Mutating a minibinder against Dialister dUTP diphosphatase

The target, dUTP diphosphatase from Dialister (possibly a single domain of it): MEEIRFERVKYAPEGIQLPVRSTKDAAGYDFYCPYDVEIPPDEIVIIRTYIKAKFPPDMVFMIFDRSSYGIKRRLMLPNNVFIIDADFYGNEKNDGNITIPVYNFGKETQVIKAGERFAQGVFTKFYKTIDDHATGVRKGGIGSTGR

The starting design, a 94-residue minibinder: GVYRGSARLRRGDIDVDVDVVLDGDDIFTEVRTREGDRRRVIRFELVGMAPLDDNTRFLIVFVQLNADHILQIEIFFNERTGELEVRLRLLDVN

The two are predicted to dock like this:
């Protein structure tokens, strides 16, 4: 049985809080923002968490916005999903530091304060879909190849 | 019904192919990456898309490709025409 855990990256500053489940039976893990971040309208800002996640290779880690952010603060589109696969943990470049993109779809700059919970993630097994991955037709792109 | 869309992106030695299948509310995505000799396949399944306008639904997915790059996948479905469009962008982390 494979182990699932969160760790701080080797170079994490002091005071980095590991993701926690919001309640004992909650499906998701809350991520804390490690520093103050300004997110201007119509911009994507990448937040470095200093957290790495170890999990089995047949799983993916999916990060979503918190449910209240879209309604109240217009941060993160309701359907924005951030996908992290198991290979990212411990990589030679950044040790697996999860870097979460956040988009402001509102008209005013928003601020996420250090210590604020700003995202949630769940571990899930991905399903194999039996389907012909035929060469696709690229709509809006260059170099359509058929179908 | 079942709808399909795809896109490809190349930047430097990074080559990314994305296929998306929409079946009812289920959205199946396969990301195939090649960085030099290193190849990976990332598969995931999501449910539901947000409304953009009366005829169009959308979903934005980010994938952590490596320490320096995040793949942005934008998926648009036009309910009137049945078109499933996929757009890719590569975001630099640093």

The site centred on the target strand running from N80 to I84. In the starting design, binder I60, F62 and Q64 paired with it through backbone hydrogen bonds to V81 and I83. Binder F62 and I70 shared a hydrophobic patch around target F82 and P101, while binder R40 formed a salt bridge with target D85. All structures and effects on binding described here came from prediction, not from experiment. Each design was compared with the template, the best design up to that point.

Design 1 carried R38→L/E45→I/E85→R. R38 had grazed target D87, E45 had grazed target M62 and Y127, and binder E85 had no steady contact. The modelled interaction got much weaker. I45 lay against target K128, L38 and R85 had no lasting partner, and binder Q64 lost its hydrogen bond to the backbone of target T99. That loss may have outweighed the new packing.

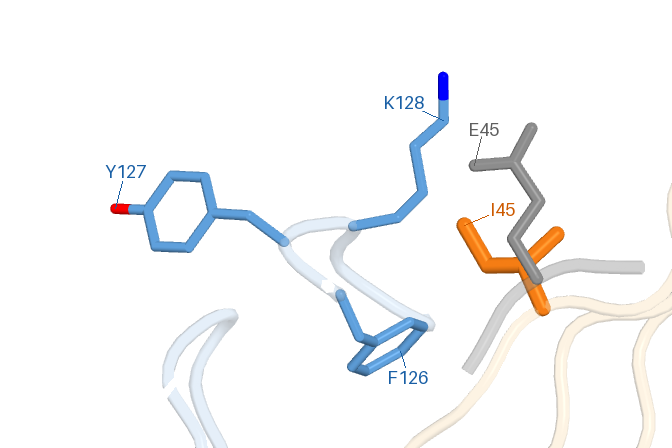
E45→I beside target F126, Y127 and K128, with the old side chain gray, the new one orange and target residues blue. Each close-up shows one of several predicted models, with close polar atoms joined by dashes; the text goes by what most predictions agree on, which may be fewer bonds.

Design 2 tried F28→Y/R43→E/L91→N. F28 had rested on target T129 and R43 on target F126, while L91 had brushed target I44. It was expected to be a weaker binder. Y28 and E43 kept the old contacts, and E43 added a salt bridge with target K128, but N91 lost touch. A polar amide may have suited the surface near the isoleucine poorly, and the new charge pair did not rescue the set.

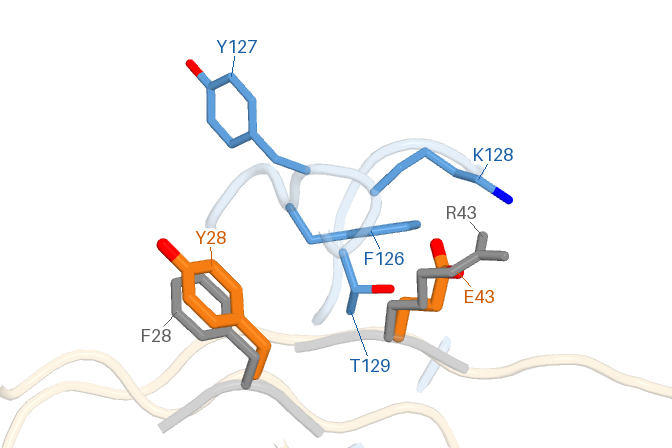
R43→E and F28→Y with target F126, Y127, K128 and T129.

In design 3, the mutations were D23→R/E45→V/L46→V. D23 had no steady contact, E45 lay at the edge of target M62 and Y127, and L46 had packed against target M62 and V81. The modelled interaction got stronger, and this became the template. R23 reached target G136, V45 kept the same glancing contacts, and V46 held only V81. Valines favor strands, so they may have steadied this one, although the arginine could also have contributed.

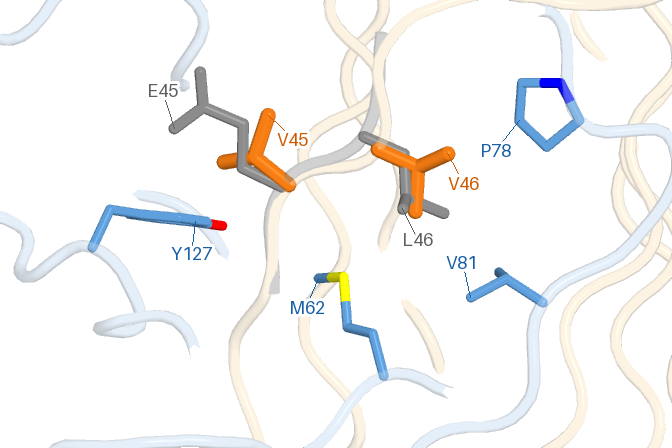
L46→V and E45→V near target M62, P78, V81 and Y127, with the old binder laid onto the new pose.

Design 4 introduced R4→Y/D68→E/L91→I. R4 had no regular partner, loop residue D68 formed a salt bridge with target K93, and L91 now sat against target I44. The result was expected to be a much weaker binder. Y4 found no partner, and E68 and I91 preserved the old contacts, yet the pose shifted and binder I70 came off target I46. Conservative changes in length or branching may have been enough to disturb the fit.

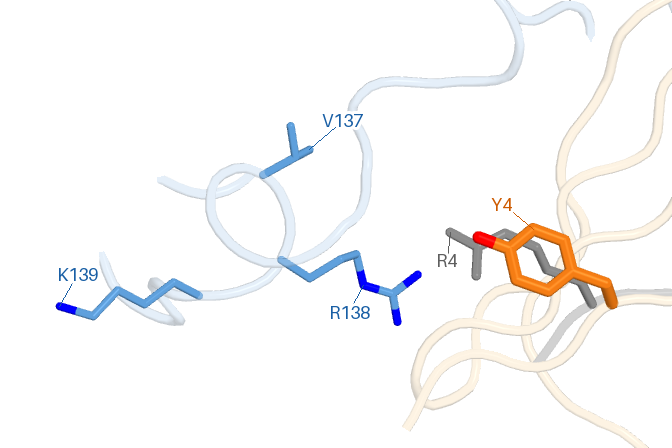
R4→Y with target V137, R138 and K139.

Design 5 combined F28→R/R40→K/F62→I. In the template, F28 leaned on target Y127 and R40 paired with target D85. F62, on the pairing strand, covered target I44, F82 and P101. The modelled interaction got far weaker, and no reliable pose emerged. Isoleucine probably could not span the patch as the ring had, though the other mutations were not ruled out.

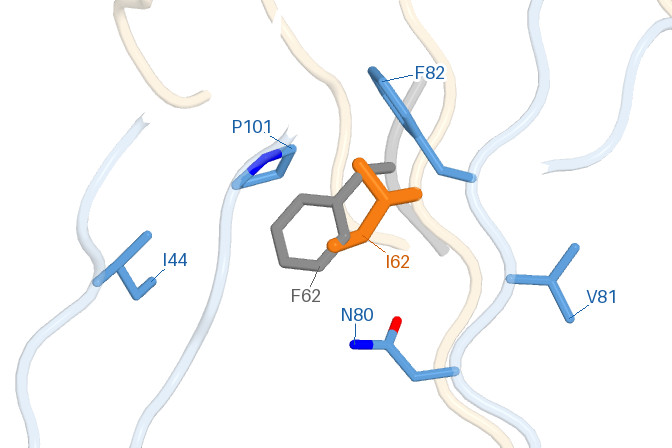
F62→I with target I44, N80, V81, F82 and P101.

Design 6 made V21→W/I60→Y/Q64→L. V21 had no steady contact, and the backbone of I60 bonded to target N79 and V81. Q64 packed against target F82 and F88 and hydrogen-bonded to target I83 and T99. This was expected to be a much weaker binder, and it could not be placed with confidence. Leucine cannot make glutamine's side-chain hydrogen bonds, a likely cost, and either new ring may have caused crowding.

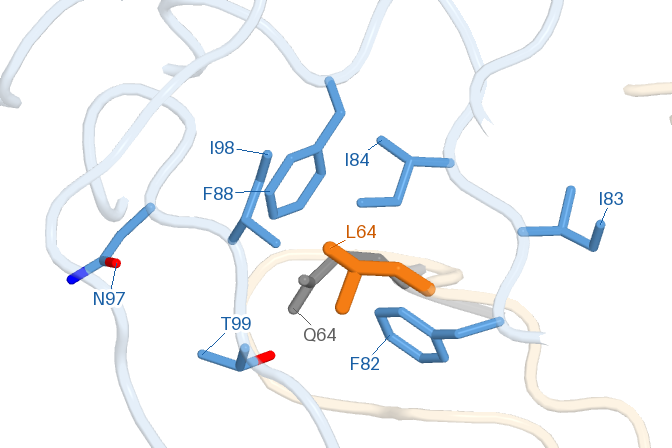
Q64→L among target F82, I83, I84, F88, N97, I98 and T99.

For design 7, the mutations were G5→E/R23→L/V63→F. G5 had no lasting contact, R23 touched target G136, and V63 rested on target I83. The modelled interaction got weaker. E5 and L23 had no steady partners, while F63 extended from I83 to target D85 and binder V93 regained target I46. A ring beside a carboxylate may have been a poor match, but the contacts gave no clear cause.

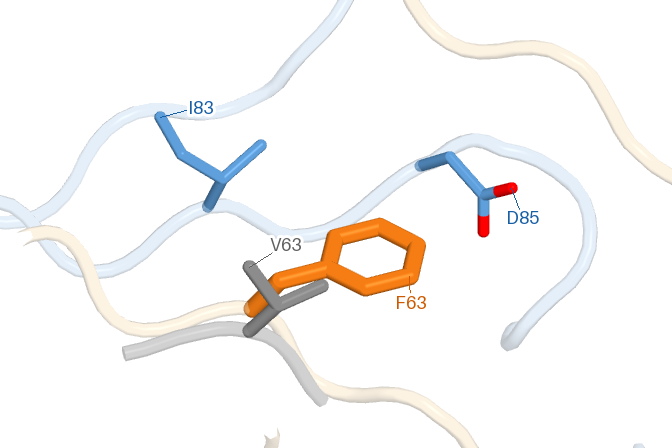
V63→F beside target I83 and D85.

Design 8 tested T29→V/R32→V/Q72→M. T29 had skimmed target Y127, Q72 had skimmed target I44, and R32 had no steady contact. The modelled interaction got much weaker. Neither valine engaged the target, M72 stayed marginal, and the pose moved. Binder F62 left target I44, and binder E30 came close to target D132. Repulsion between those acids may have added to the cost, with R32 no longer nearby to offset it.

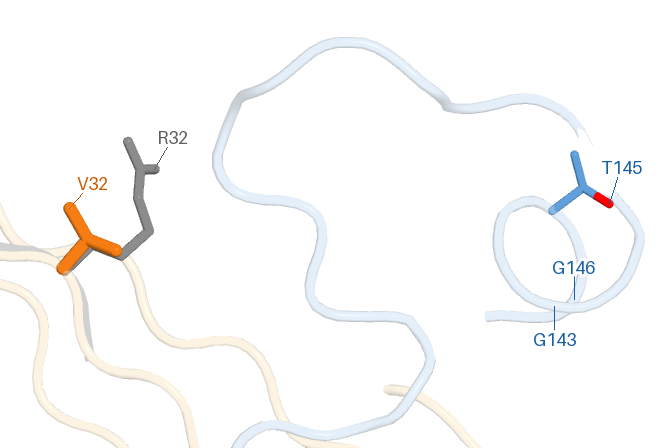
R32→V with target G143, T145 and G146.

Design 9 brought G5→Y/V61→F/Q64→R. G5 had no regular partner, V61 lightly touched target V81 and I83, and Q64 held its hydrogen bonds to target T99 beside F82 and F88. It was expected to be a far weaker binder, with no trustworthy pose. Arginine is longer than glutamine and charged, so it may not have fitted this partly aromatic niche. Extra bulk at binder position 61 was another possible cause.

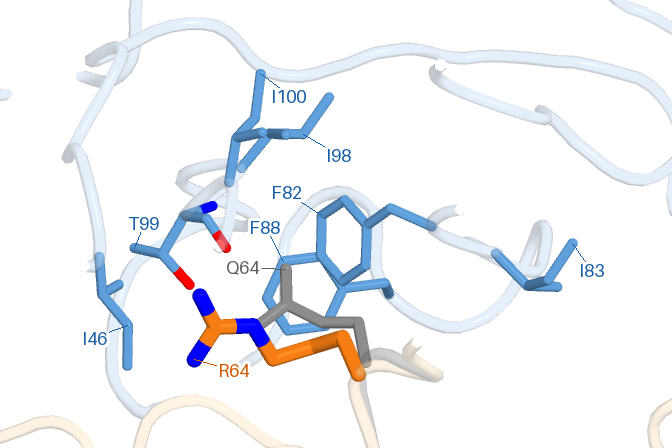
Q64→R with target I46, F82, I83, F88, I98, T99 and I100, the variant laid onto the earlier design's pose.

Design 10 carried T29→S/A50→D/D68→E. T29 and A50 had only grazed target Y127 and N79, respectively, and D68 paired with target K93. The modelled interaction got much weaker, leaving the placement uncertain. D50 may have put a charge where there was little room. Both designs containing E68 had now fared badly, which suggested a preference for the shorter acid without isolating it.

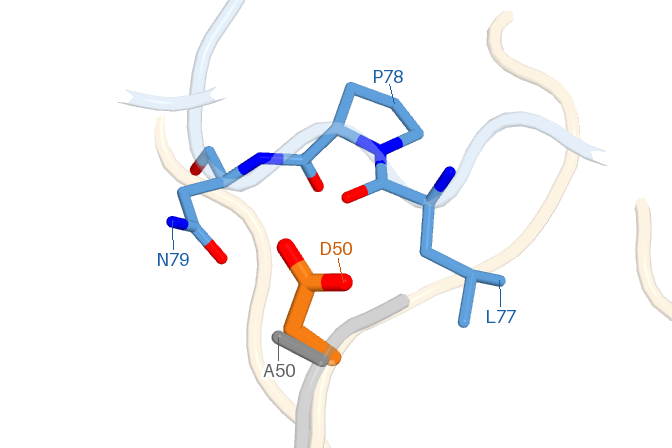
A50→D near target L77, P78 and N79, the variant laid onto the earlier design's pose.

In design 11, the mutations were V47→P/I60→L/E79→R. Binder V47 and E79 had no steady contacts, and I60 engaged target N79 and V81 through its backbone. This was expected to be a stronger binder and became the template. L60 kept the backbone bonds and added packing against target N80 and Y103, while P47 brushed target L77 and R79 stayed unengaged. Leucine branches farther from the backbone, which probably helped it reach that surface.

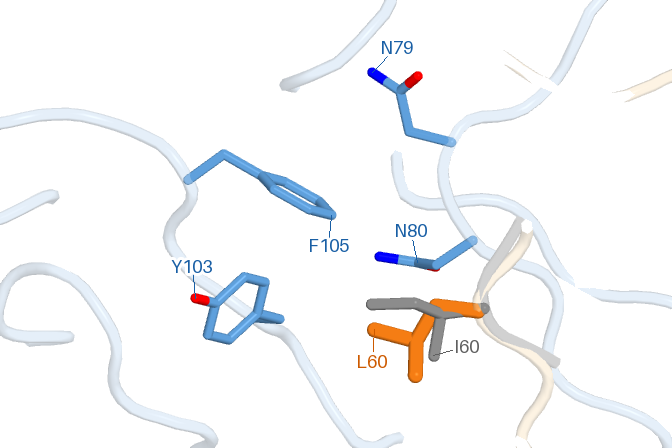
I60→L with target N79, N80, Y103 and F105.

Design 12 made I42→V/R43→F/L60→I. I42 had packed against target D85, R43 against target F126 and Y127, and L60 against target N80 and Y103. The modelled interaction got weaker. The pose shifted, V42 and F43 made only light contacts, and I60 kept Y103 but not N80. Binder Q64 also lost its bond to the backbone of target T99. Looser packing was a plausible cause, consistent with leucine being the better fit at position 60.

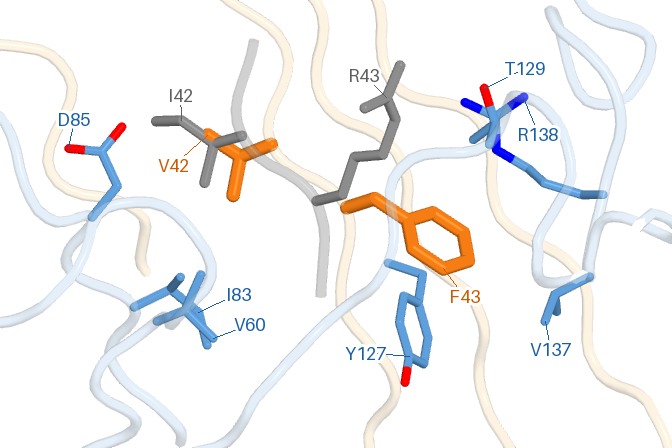
R43→F and I42→V with target V60, I83, D85, Y127, T129, V137 and R138.

Design 13 tried R23→F/F28→D/I70→A. R23 had no steady contact in this template, F28 rested on target Y127, and I70 covered target I46, F82 and P101. It was expected to be a much weaker binder. None of the new residues held the target. In a shifted pose, binder L91 moved onto target I46 and P101, and binder Q64 again lost its bond to the backbone of target T99. Alanine likely left a hydrophobic gap that L91 only partly filled.

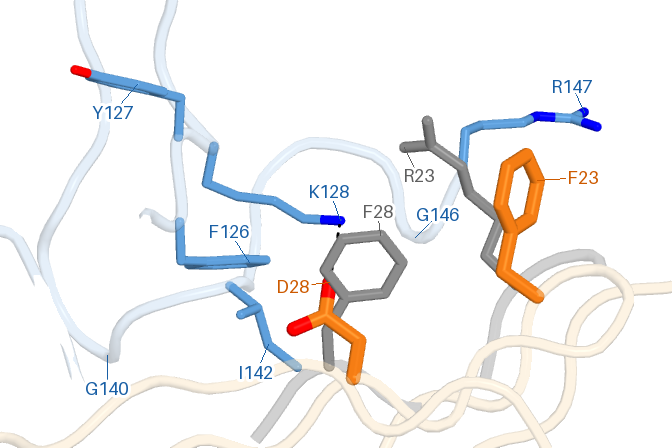
F28→D and R23→F with target F126, Y127, K128, G140, I142, G146 and R147.

Design 14 introduced L60→Q/V61→R/D92→F. L60 lay on target N80 and Y103, V61 brushed target V81 and I83, and D92 brushed target I46. The modelled interaction got far weaker, and no dependable pose was found. Placing polar and charged side chains on the pairing strand, next to largely nonpolar target residues, probably disrupted the fit.

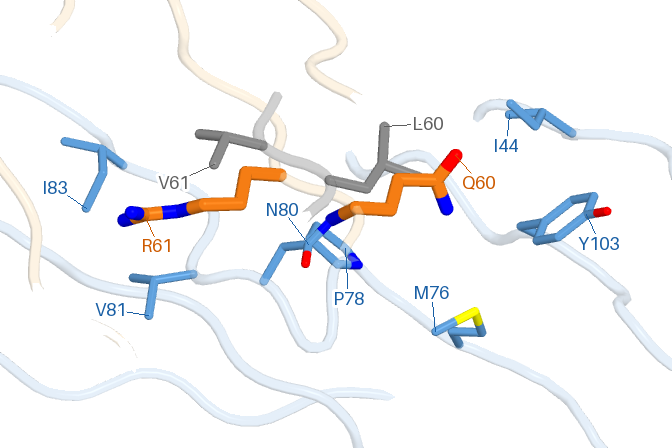
L60→Q and V61→R with target I44, M76, P78, N80, V81, I83 and Y103.

Design 15 combined R23→H/E30→D/R43→V. R23 had no regular partner, E30 grazed target Y127, and R43 lay across target F126 and Y127. The modelled interaction stayed about the same, and the template was kept. The pose moved, H23 and D30 had no steady contacts, and V43 retained only F126. Neither arginine appeared essential in this setting.

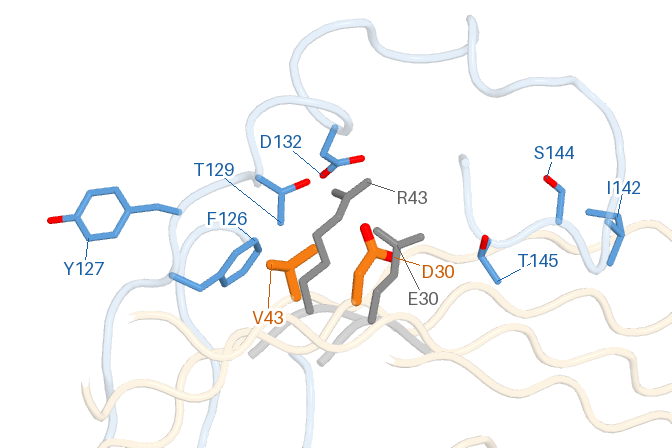
R43→V and E30→D with target F126, Y127, T129, D132, I142, S144 and T145.

Design 16 carried F28→I/N55→D/L59→M. F28 had leaned on target Y127, N55 had no lasting contact, and L59 only skimmed target P78, N79 and V81. This was expected to be a stronger binder and became the template. I28 and D55 had no steady partners, but M59 settled against target N79 and N80. Binder F58 and L60 gained target F105 and binder V61 closed onto target V81, although binder R43 left Y127 and binder F62 left N80. Flexible methionine may have let the pairing strand sit more snugly.

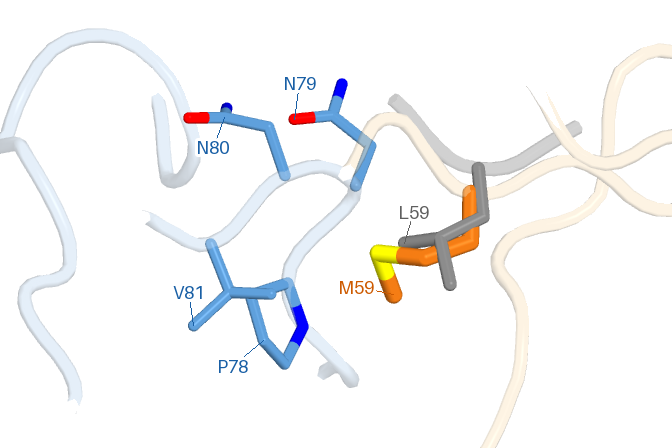
L59→M beside target P78, N79, N80 and V81.

Design 16 was the best overall. It kept the mutations from designs 3, 11 and 16 and was expected to be a much stronger binder than the start. Its interface was confidently predicted and also included a salt bridge from binder R23 to target D131.

Its sequence: GVYRGSARLRRGDIDVDVDVVLRGDDIITEVRTREGDRRRVIRFVVPGMAPLDDDTRFMLVFVQLNADHILQIEIFFNRRTGELEVRLRLLDVN

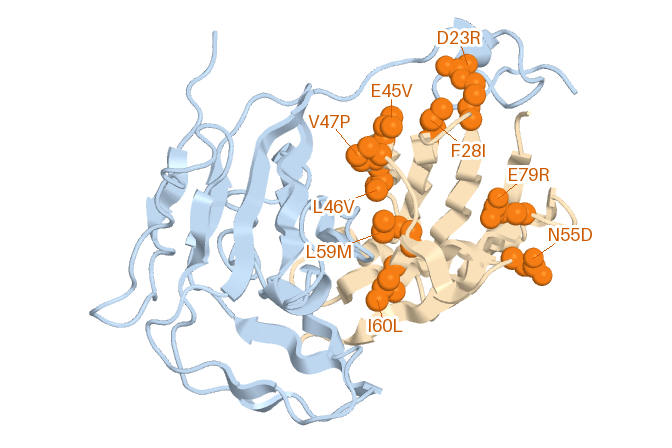
The final complex, with the target pale blue, the binder pale orange and side chains differing from the start as orange spheres.

The predictions favored a binder strand paired with target N79, V81 and I83, although mutations always came in groups, so individual preferences remained inferences. Along that strand they favored methionine at 59 against target N79 and N80, leucine at 60 against target Y103 and F105, and small hydrophobic residues at 61 and 63. Phenylalanine at 62 and isoleucine at 70 covered target F82 and P101, and glutamine at 64 supplied hydrogen bonds to target T99. Around this core, the best design kept binder R40 opposite target D85 and binder D68 opposite target K93, while contact with target Y127 seemed dispensable. The predictions argued against replacing binder Q64, shrinking F62 or I70, putting aromatic or polar residues at 60 or 61, and lengthening D68.